Biochemist: How does a small protein grip a surface where leucines and aromatic rings lie among polar side chains and exposed backbone? The target is a DsbA family oxidoreductase from Brevibacillus, and the binder is a 64-residue minibinder.

Target: MVEKGEDFLVHIHIFQDIVCPWCRIGIASLQATLLEWQGEEINLHYHAYNLDPYLPIEGVSFQAYMGSLLGSKEQLSKTLEHVTTTGKEIGLRFCFDQIKIRSHPDLAQCLLKLTPLAQQTTMLETLHRAYFEQGLDIGNMEVLLQIANTFGLDTIEIEERLLSGELAVNLKSDYEIADHYEVKVVPFFVINQSLVVTGAQTSLTFLQALEKVASEE

Starting binder: DNRKLYLAASFLAINLPPSVSMVEDPNGIIHIIVIDEANGYTTTVEWDARKERAYKIFFKKNER

This is the structural model for those sequences.
Amino acid sequence: MVEKGEDFLVHIHIFQDIVCPWCRIGIASLQATLLEWQGEEINLHYHAYNLDPYLPIEGVSFQAYMGSLLGSKEQLSKTLEHVTTTGKEIGLRFCFDQIKIRSHPDLAQCLLKLTPLAQQTTMLETLHRAYFEQGLDIGNMEVLLQIANTFGLDTIEIEERLLSGELAVNLKSDYEIADHYEVKVVPFFVINQSLVVTGAQTSLTFLQALEKVASEE
Amino acid sequence: DNRKLYLAASFLAINLPPSVSMVEDPNGIIHIIVIDEANGYTTTVEWDARKERAYKIFFKKNER
Repeated sequence: MVEKGEDFLVHIHIFQDIVCPWCRIGIASLQATLLEWQGEEINLHYHAYNLDPYLPIEGVSFQAYMGSLLGSKEQLSKTLEHVTTTGKEIGLRFCFDQIKIRSHPDLAQCLLKLTPLAQQTTMLETLHRAYFEQGLDIGNMEVLLQIANTFGLDTIEIEERLLSGELAVNLKSDYEIADHYEVKVVPFFVINQSLVVTGAQTSLTFLQALEKVASEE
Repeated sequence: DNRKLYLAASFLAINLPPSVSMVEDPNGIIHIIVIDEANGYTTTVEWDARKERAYKIFFKKNER
């Protein structure tokens, strides 16, 4: 039996979309803070959020879709340069020229949920590298099974569970929790059900947030 | 339905609603100004509410 309160003093709920580059940046900034954190044990809870619920399952052309959304190829290019520059400042590589498909995120979110808790941060980082650095379609079953294999997961079992649709309820539950917190943009962080951090904040911001929550004892 | 706006906002690192200013002009263009103090940038977006897409996007480093 888990004792009340002390083994889980800090819980961080992270609402994120795997294909959102600022989610990668914000989570990396959080991880940098956690590497230096000497306080309470931190438990991370990854929740799915879908920024684009009408996206076809097979995905769409990245350039055509995002260029249309952001108004032009030039405005998309400038936006991608901004993301790339910001990522580089914290040691993240983005290779947007490699991305051909704006992937449908659901299967990747489900693979994350099927990953043992202790490996989930590493799995999410791997999914981000596959998409943002390698330009792989993380909505594609074979891509996801190759990733699962590198984690030592049973790929036959993983494929069966992904195809079964059993995790649709888990995604819906995450969307309902997001609605409770009025999440509209991601990344979105809830620390100990009380302190909210929105957006891809810096590691200093997360340190200040953790210190505030810890000091409330 | 503001789903496309939220998609664009997340991709542009725009946090809604704090520090955002949103004003719709008579042509249906929503002017959004977001000050991202944490990353040192101000993002200005002209959002076409009828077409559900950005018309203009500017990134500007904050001074001081």

Structural biologist: It has to cover the greasy parts without stranding the polar ones. All structures and outcomes here are computed predictions, not measurements. Each step is compared with the baseline, the best design so far.

Biochemist: Take Y6L, in the binder's helix, where Tyr6 rests against the target's Lys184.

Structural biologist: Predicted affinity falls sharply, and no reliable bound arrangement emerges. Leucine may lack the reach and flat face needed to lie along that lysine.

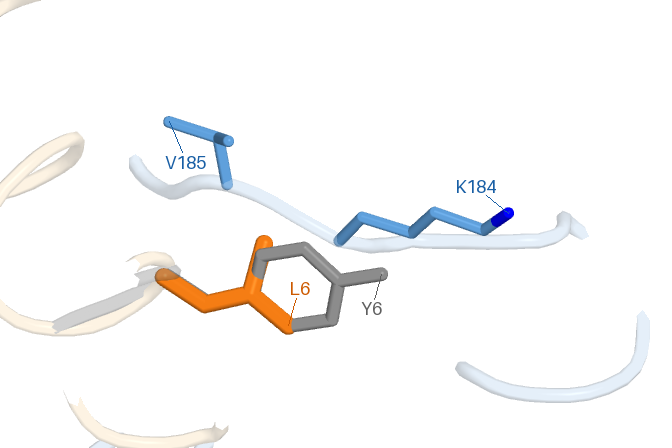
Y6L near target Lys184 and Val185, with the old side chain gray, the new one orange and target residues blue. These views use one predicted model apiece and draw its polar contacts as dashes; some don't hold up in repeat predictions, and the text doesn't count them.

Biochemist: What about L7Y, F11L, L16R and K56R together? In the helix, Leu7 touches target Leu51, Asp52, Tyr65 and Leu69, while Phe11 meets target Pro21, Met66, Leu70, Thr79 and Leu80. Loop residue Leu16 touches target Val185, and strand residue Lys56 grazes target Gln75.

Structural biologist: Predicted affinity is essentially unchanged, so the baseline stays. Tyr7 adds a hydrogen bond to target Arg102, Leu11 misses target Thr79 and Leu80, Arg16 finds no lasting partner, and Arg56 remains peripheral. Gains and losses may cancel.

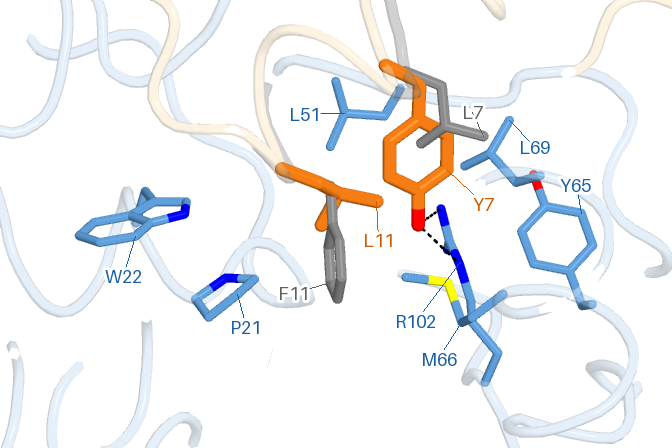
F11L and L7Y, with target residues including Pro21, Met66 and Arg102.

Biochemist: And A8Y? The helix's Ala8 sits against target Leu69.

Structural biologist: It scores far below the baseline. The binder's placement becomes uncertain, probably because a tyrosine ring cannot fit where a methyl group sits.

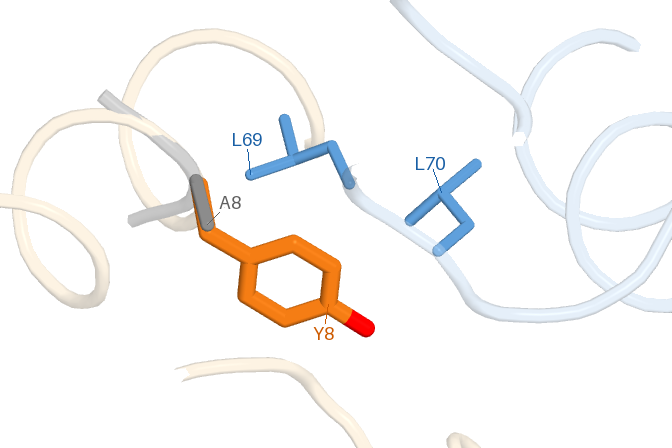
A8Y beside target Leu69 and Leu70.

Biochemist: L7G removes the helix side chain lying against target Leu51, Asp52, Tyr65 and Leu69. What follows?

Structural biologist: This is expected to reduce affinity, and the complex is poorly defined. Glycine presumably gives up nonpolar contact and loosens the helix.

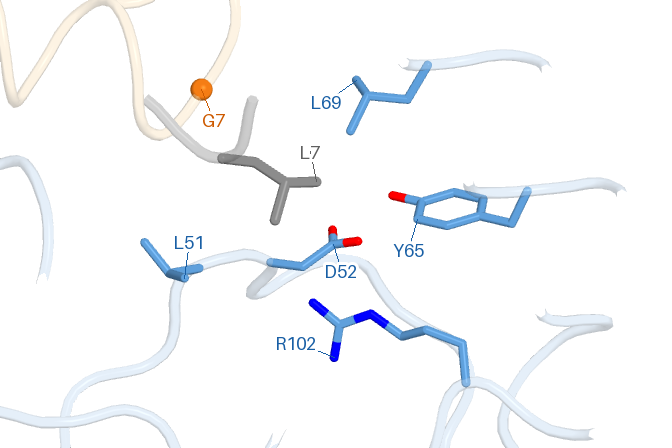
L7G overlaid on the baseline's pose, near target Leu51, Asp52, Tyr65 and Leu69.

Biochemist: S10V? The helix's Ser10 touches target Leu51 and Val186, and hydrogen-bonds to the latter's backbone.

Structural biologist: The replacement is computed to be strongly unfavorable, with no dependable binding geometry. Valine lacks the hydroxyl, and its branching may crowd the target backbone or strain the helix.

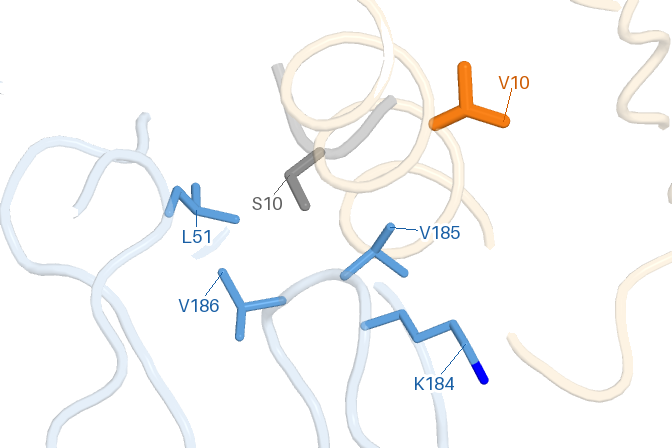
S10V overlaid on the baseline's pose, near target Leu51 and Val186.

Biochemist: How about F11Q, at the binder ring surrounded by target Pro21, Met66, Leu70, Thr79 and Leu80?

Structural biologist: That variant is expected to be a much weaker binder, and it cannot be placed with confidence. A polar amide likely suits this greasy pocket poorly, whereas leucine, tolerated in the earlier combination, stays nonpolar.

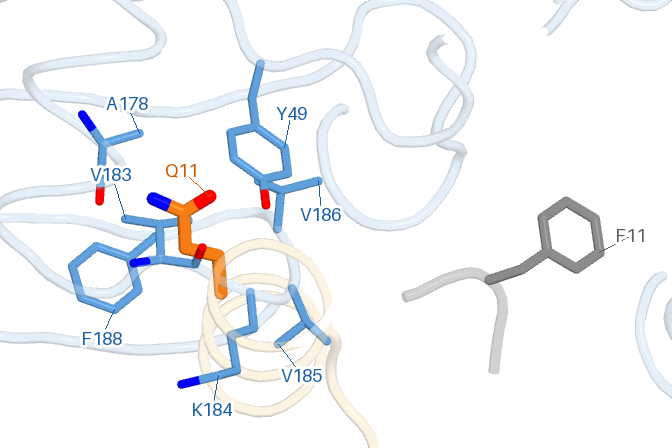
F11Q overlaid on the baseline's pose, with target residues including Tyr49, Val186 and Phe188.

Biochemist: R53T lies in the binder's fourth strand, where Arg53 leans on target Leu69.

Structural biologist: Predicted affinity falls steeply, leaving no trustworthy complex. Arginine's long hydrocarbon stem may cover the leucine in a way that short threonine cannot. The starting design remains the baseline.

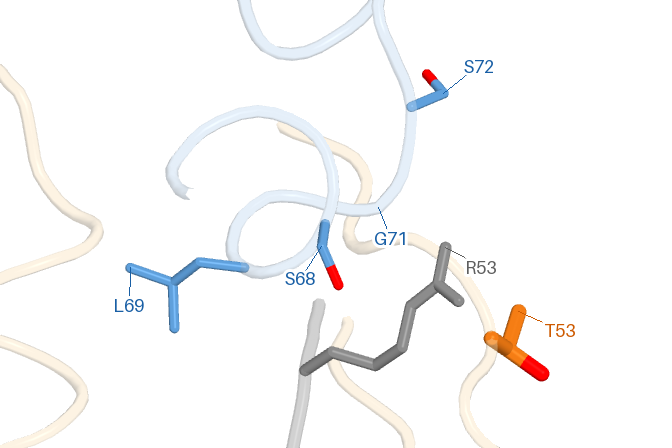
R53T overlaid on the baseline's pose, near target Ser68 and Leu69.

Biochemist: What does N39R do? Asn39, in a binder loop, hydrogen-bonds to the backbone of target Ala200.

Structural biologist: It is expected to enhance affinity and joins the baseline. Arg39 keeps that bond and also lies against target Thr86 and Thr202, so its length probably helps. Elsewhere, binder Arg3 gains contact with target Tyr54, and binder Tyr6 with target Val185.

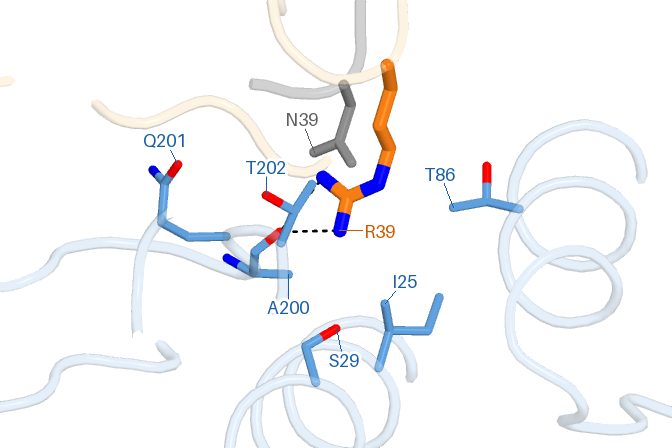
N39R among target residues including Thr86, Ala200 and Thr202.

Biochemist: And Y55L, in the fourth strand? Tyr55 hydrogen-bonds through its backbone to target Gln75.

Structural biologist: Predicted affinity rises, and Leu55 is carried forward. The backbone bond persists. Binder Lys4 gains target Leu69, Phe11 trades target Leu70 for Phe62, and Ser10 loses its hold on target Val186. These scattered shifts don't clearly explain the gain.

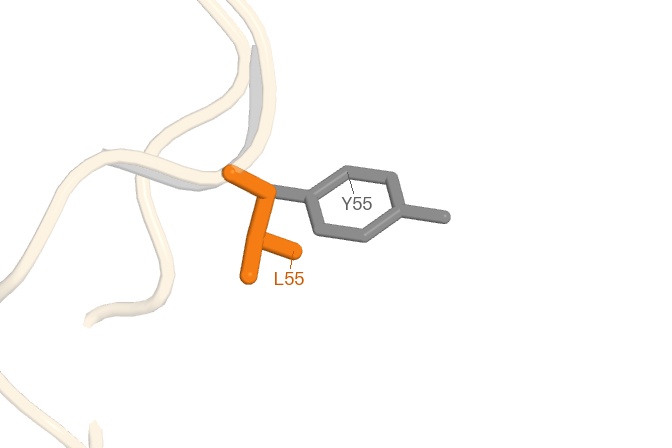
Y55L, with no target residue near enough to draw.

Biochemist: Next door is K56L. Lys56 only brushes target Gln75.

Structural biologist: It scores below the baseline and is dropped. Leu56 is just as marginal, and binder Ser10 even regains its bond to target Val186, so the contacts offer no explanation.

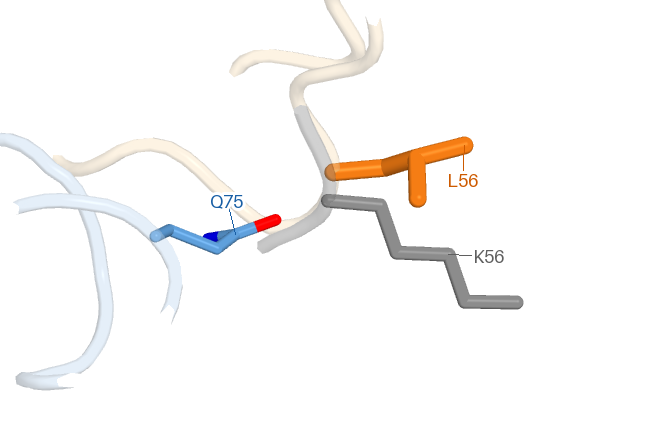
K56L beside target Gln75.

Biochemist: Consider Y6S, F11L, A13T and A38L together. Tyr6 now touches target Lys184 and Val185, and Phe11 occupies its pocket. In the binder's loops, Ala13 rests on target Trp22 and Ala38 skims target Thr202.

Structural biologist: The set is computed to be highly unfavorable, and no convincing complex forms. Losing the Tyr6 ring would fit the Y6L result, but no single replacement can be blamed.

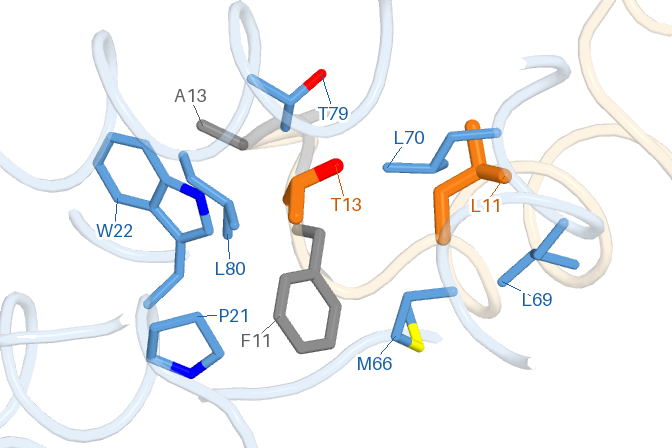
F11L and A13T overlaid on the baseline's pose, near target Pro21, Trp22 and Met66.

Biochemist: What about R39N, restoring asparagine where the loop's arginine meets target Thr86, Ala200 and Thr202?

Structural biologist: This is expected to reduce affinity greatly, so Arg39 stays. Asn39 only grazes target Thr86, without the Ala200 bond, and binder Leu55 loses its bond to target Gln75. That again suggests reach matters here.

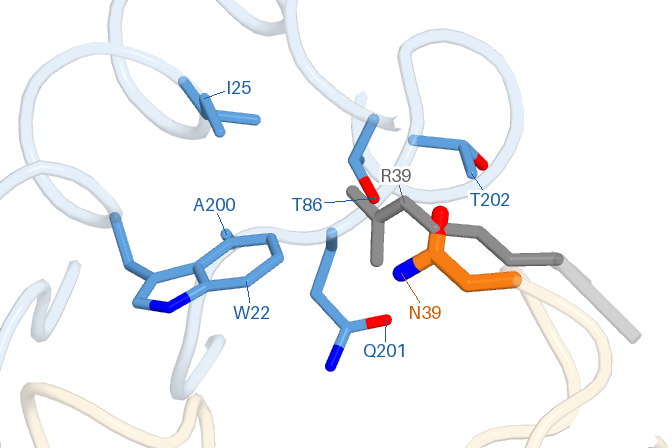
R39N with target residues including Thr86, Ala200 and Thr202.

Biochemist: And A13G alone, removing the binder methyl that rests on target Trp22?

Structural biologist: It scores far above the baseline and takes its place. Gly13 hardly meets the tryptophan, but Phe11 recovers target Leu70 and Thr79, and Ser10 bonds to target Val186 again, though Leu7 loses target Tyr65. Less bulk or greater backbone freedom just past the helix may let it settle better.

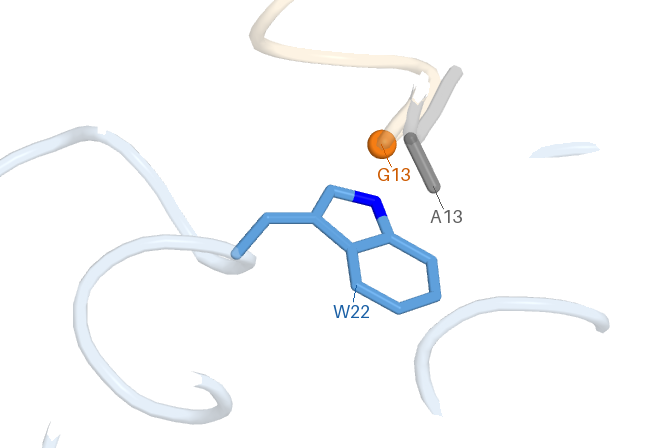
A13G beside target Trp22.

Biochemist: F58E? Phe58, in the binder's fourth strand, has no consistent partner on the target.

Structural biologist: Predicted affinity holds about level, and the baseline stays. Glu58 has no partner either, which probably explains the indifference.

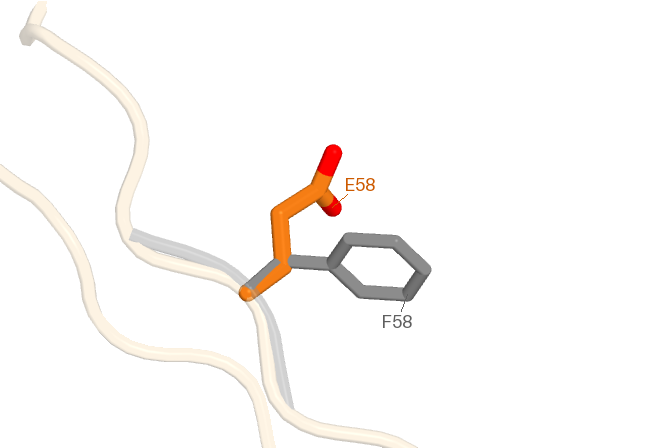
F58E, with no target residue close enough to show.

Biochemist: Suppose F58E comes with N15P, P17D and V34S. Loop residue Asn15 touches target Thr198, hydrogen-bonding to it and to the backbone there and at Gly199. Binder Pro17 in the loop and Val34 in the second strand, like Phe58, make no lasting target contact.

Structural biologist: This is expected to be a stronger binder, and all four are kept. Pro15 rests on target Thr198 without those hydrogen bonds, Asp17 brushes the same threonine, and Tyr6 loses target Val185. Proline might stiffen the loop usefully, but the contacts don't account for the gain, and the credit belongs to the set.

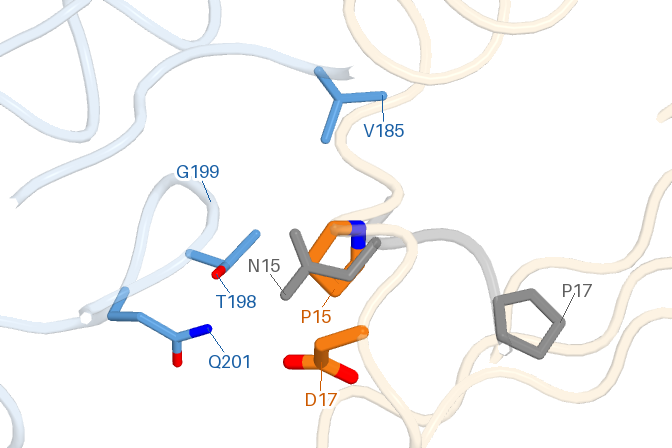
N15P and P17D near target Val185, Thr198, Gly199 and Gln201.

Biochemist: Which design is best overall?

Structural biologist: That one, carrying A13G, N15P, P17D, V34S, N39R, Y55L and F58E. It scores far above the start, and its interface is confidently predicted.

Final binder: DNRKLYLAASFLGIPLDPSVSMVEDPNGIIHIISIDEARGYTTTVEWDARKERALKIEFKKNER

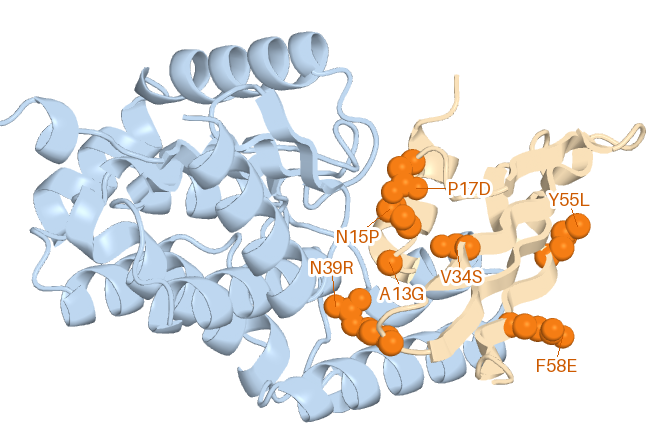
The whole final complex, with the target pale blue, the binder pale orange and side chains that differ from the start as orange spheres.

Biochemist: So what does this target want from a binder?

Structural biologist: The predictions favor a helix with tyrosine at binder position 6 against target Lys184, a sizeable side chain at 7 against target Leu51 and Leu69, and a nonpolar one at 11 in the pocket around target Pro21 and Met66. Around these, they favor small binder residues: Ala8, Ser10 and Gly13.

Beyond the helix, they prefer long arginines, with binder Arg39 reaching target Thr86, Ala200 and Thr202, and binder Arg53 covering target Leu69. The fourth strand also holds target Leu69 and Gln75 through backbone hydrogen bonds, and its Leu55 and Lys56 are preferred for unclear reasons. The predictions argue against bulk at binder position 8, branching at 10, a polar amide at 11, and trimming the side chains at 6, 7, 39 or 53.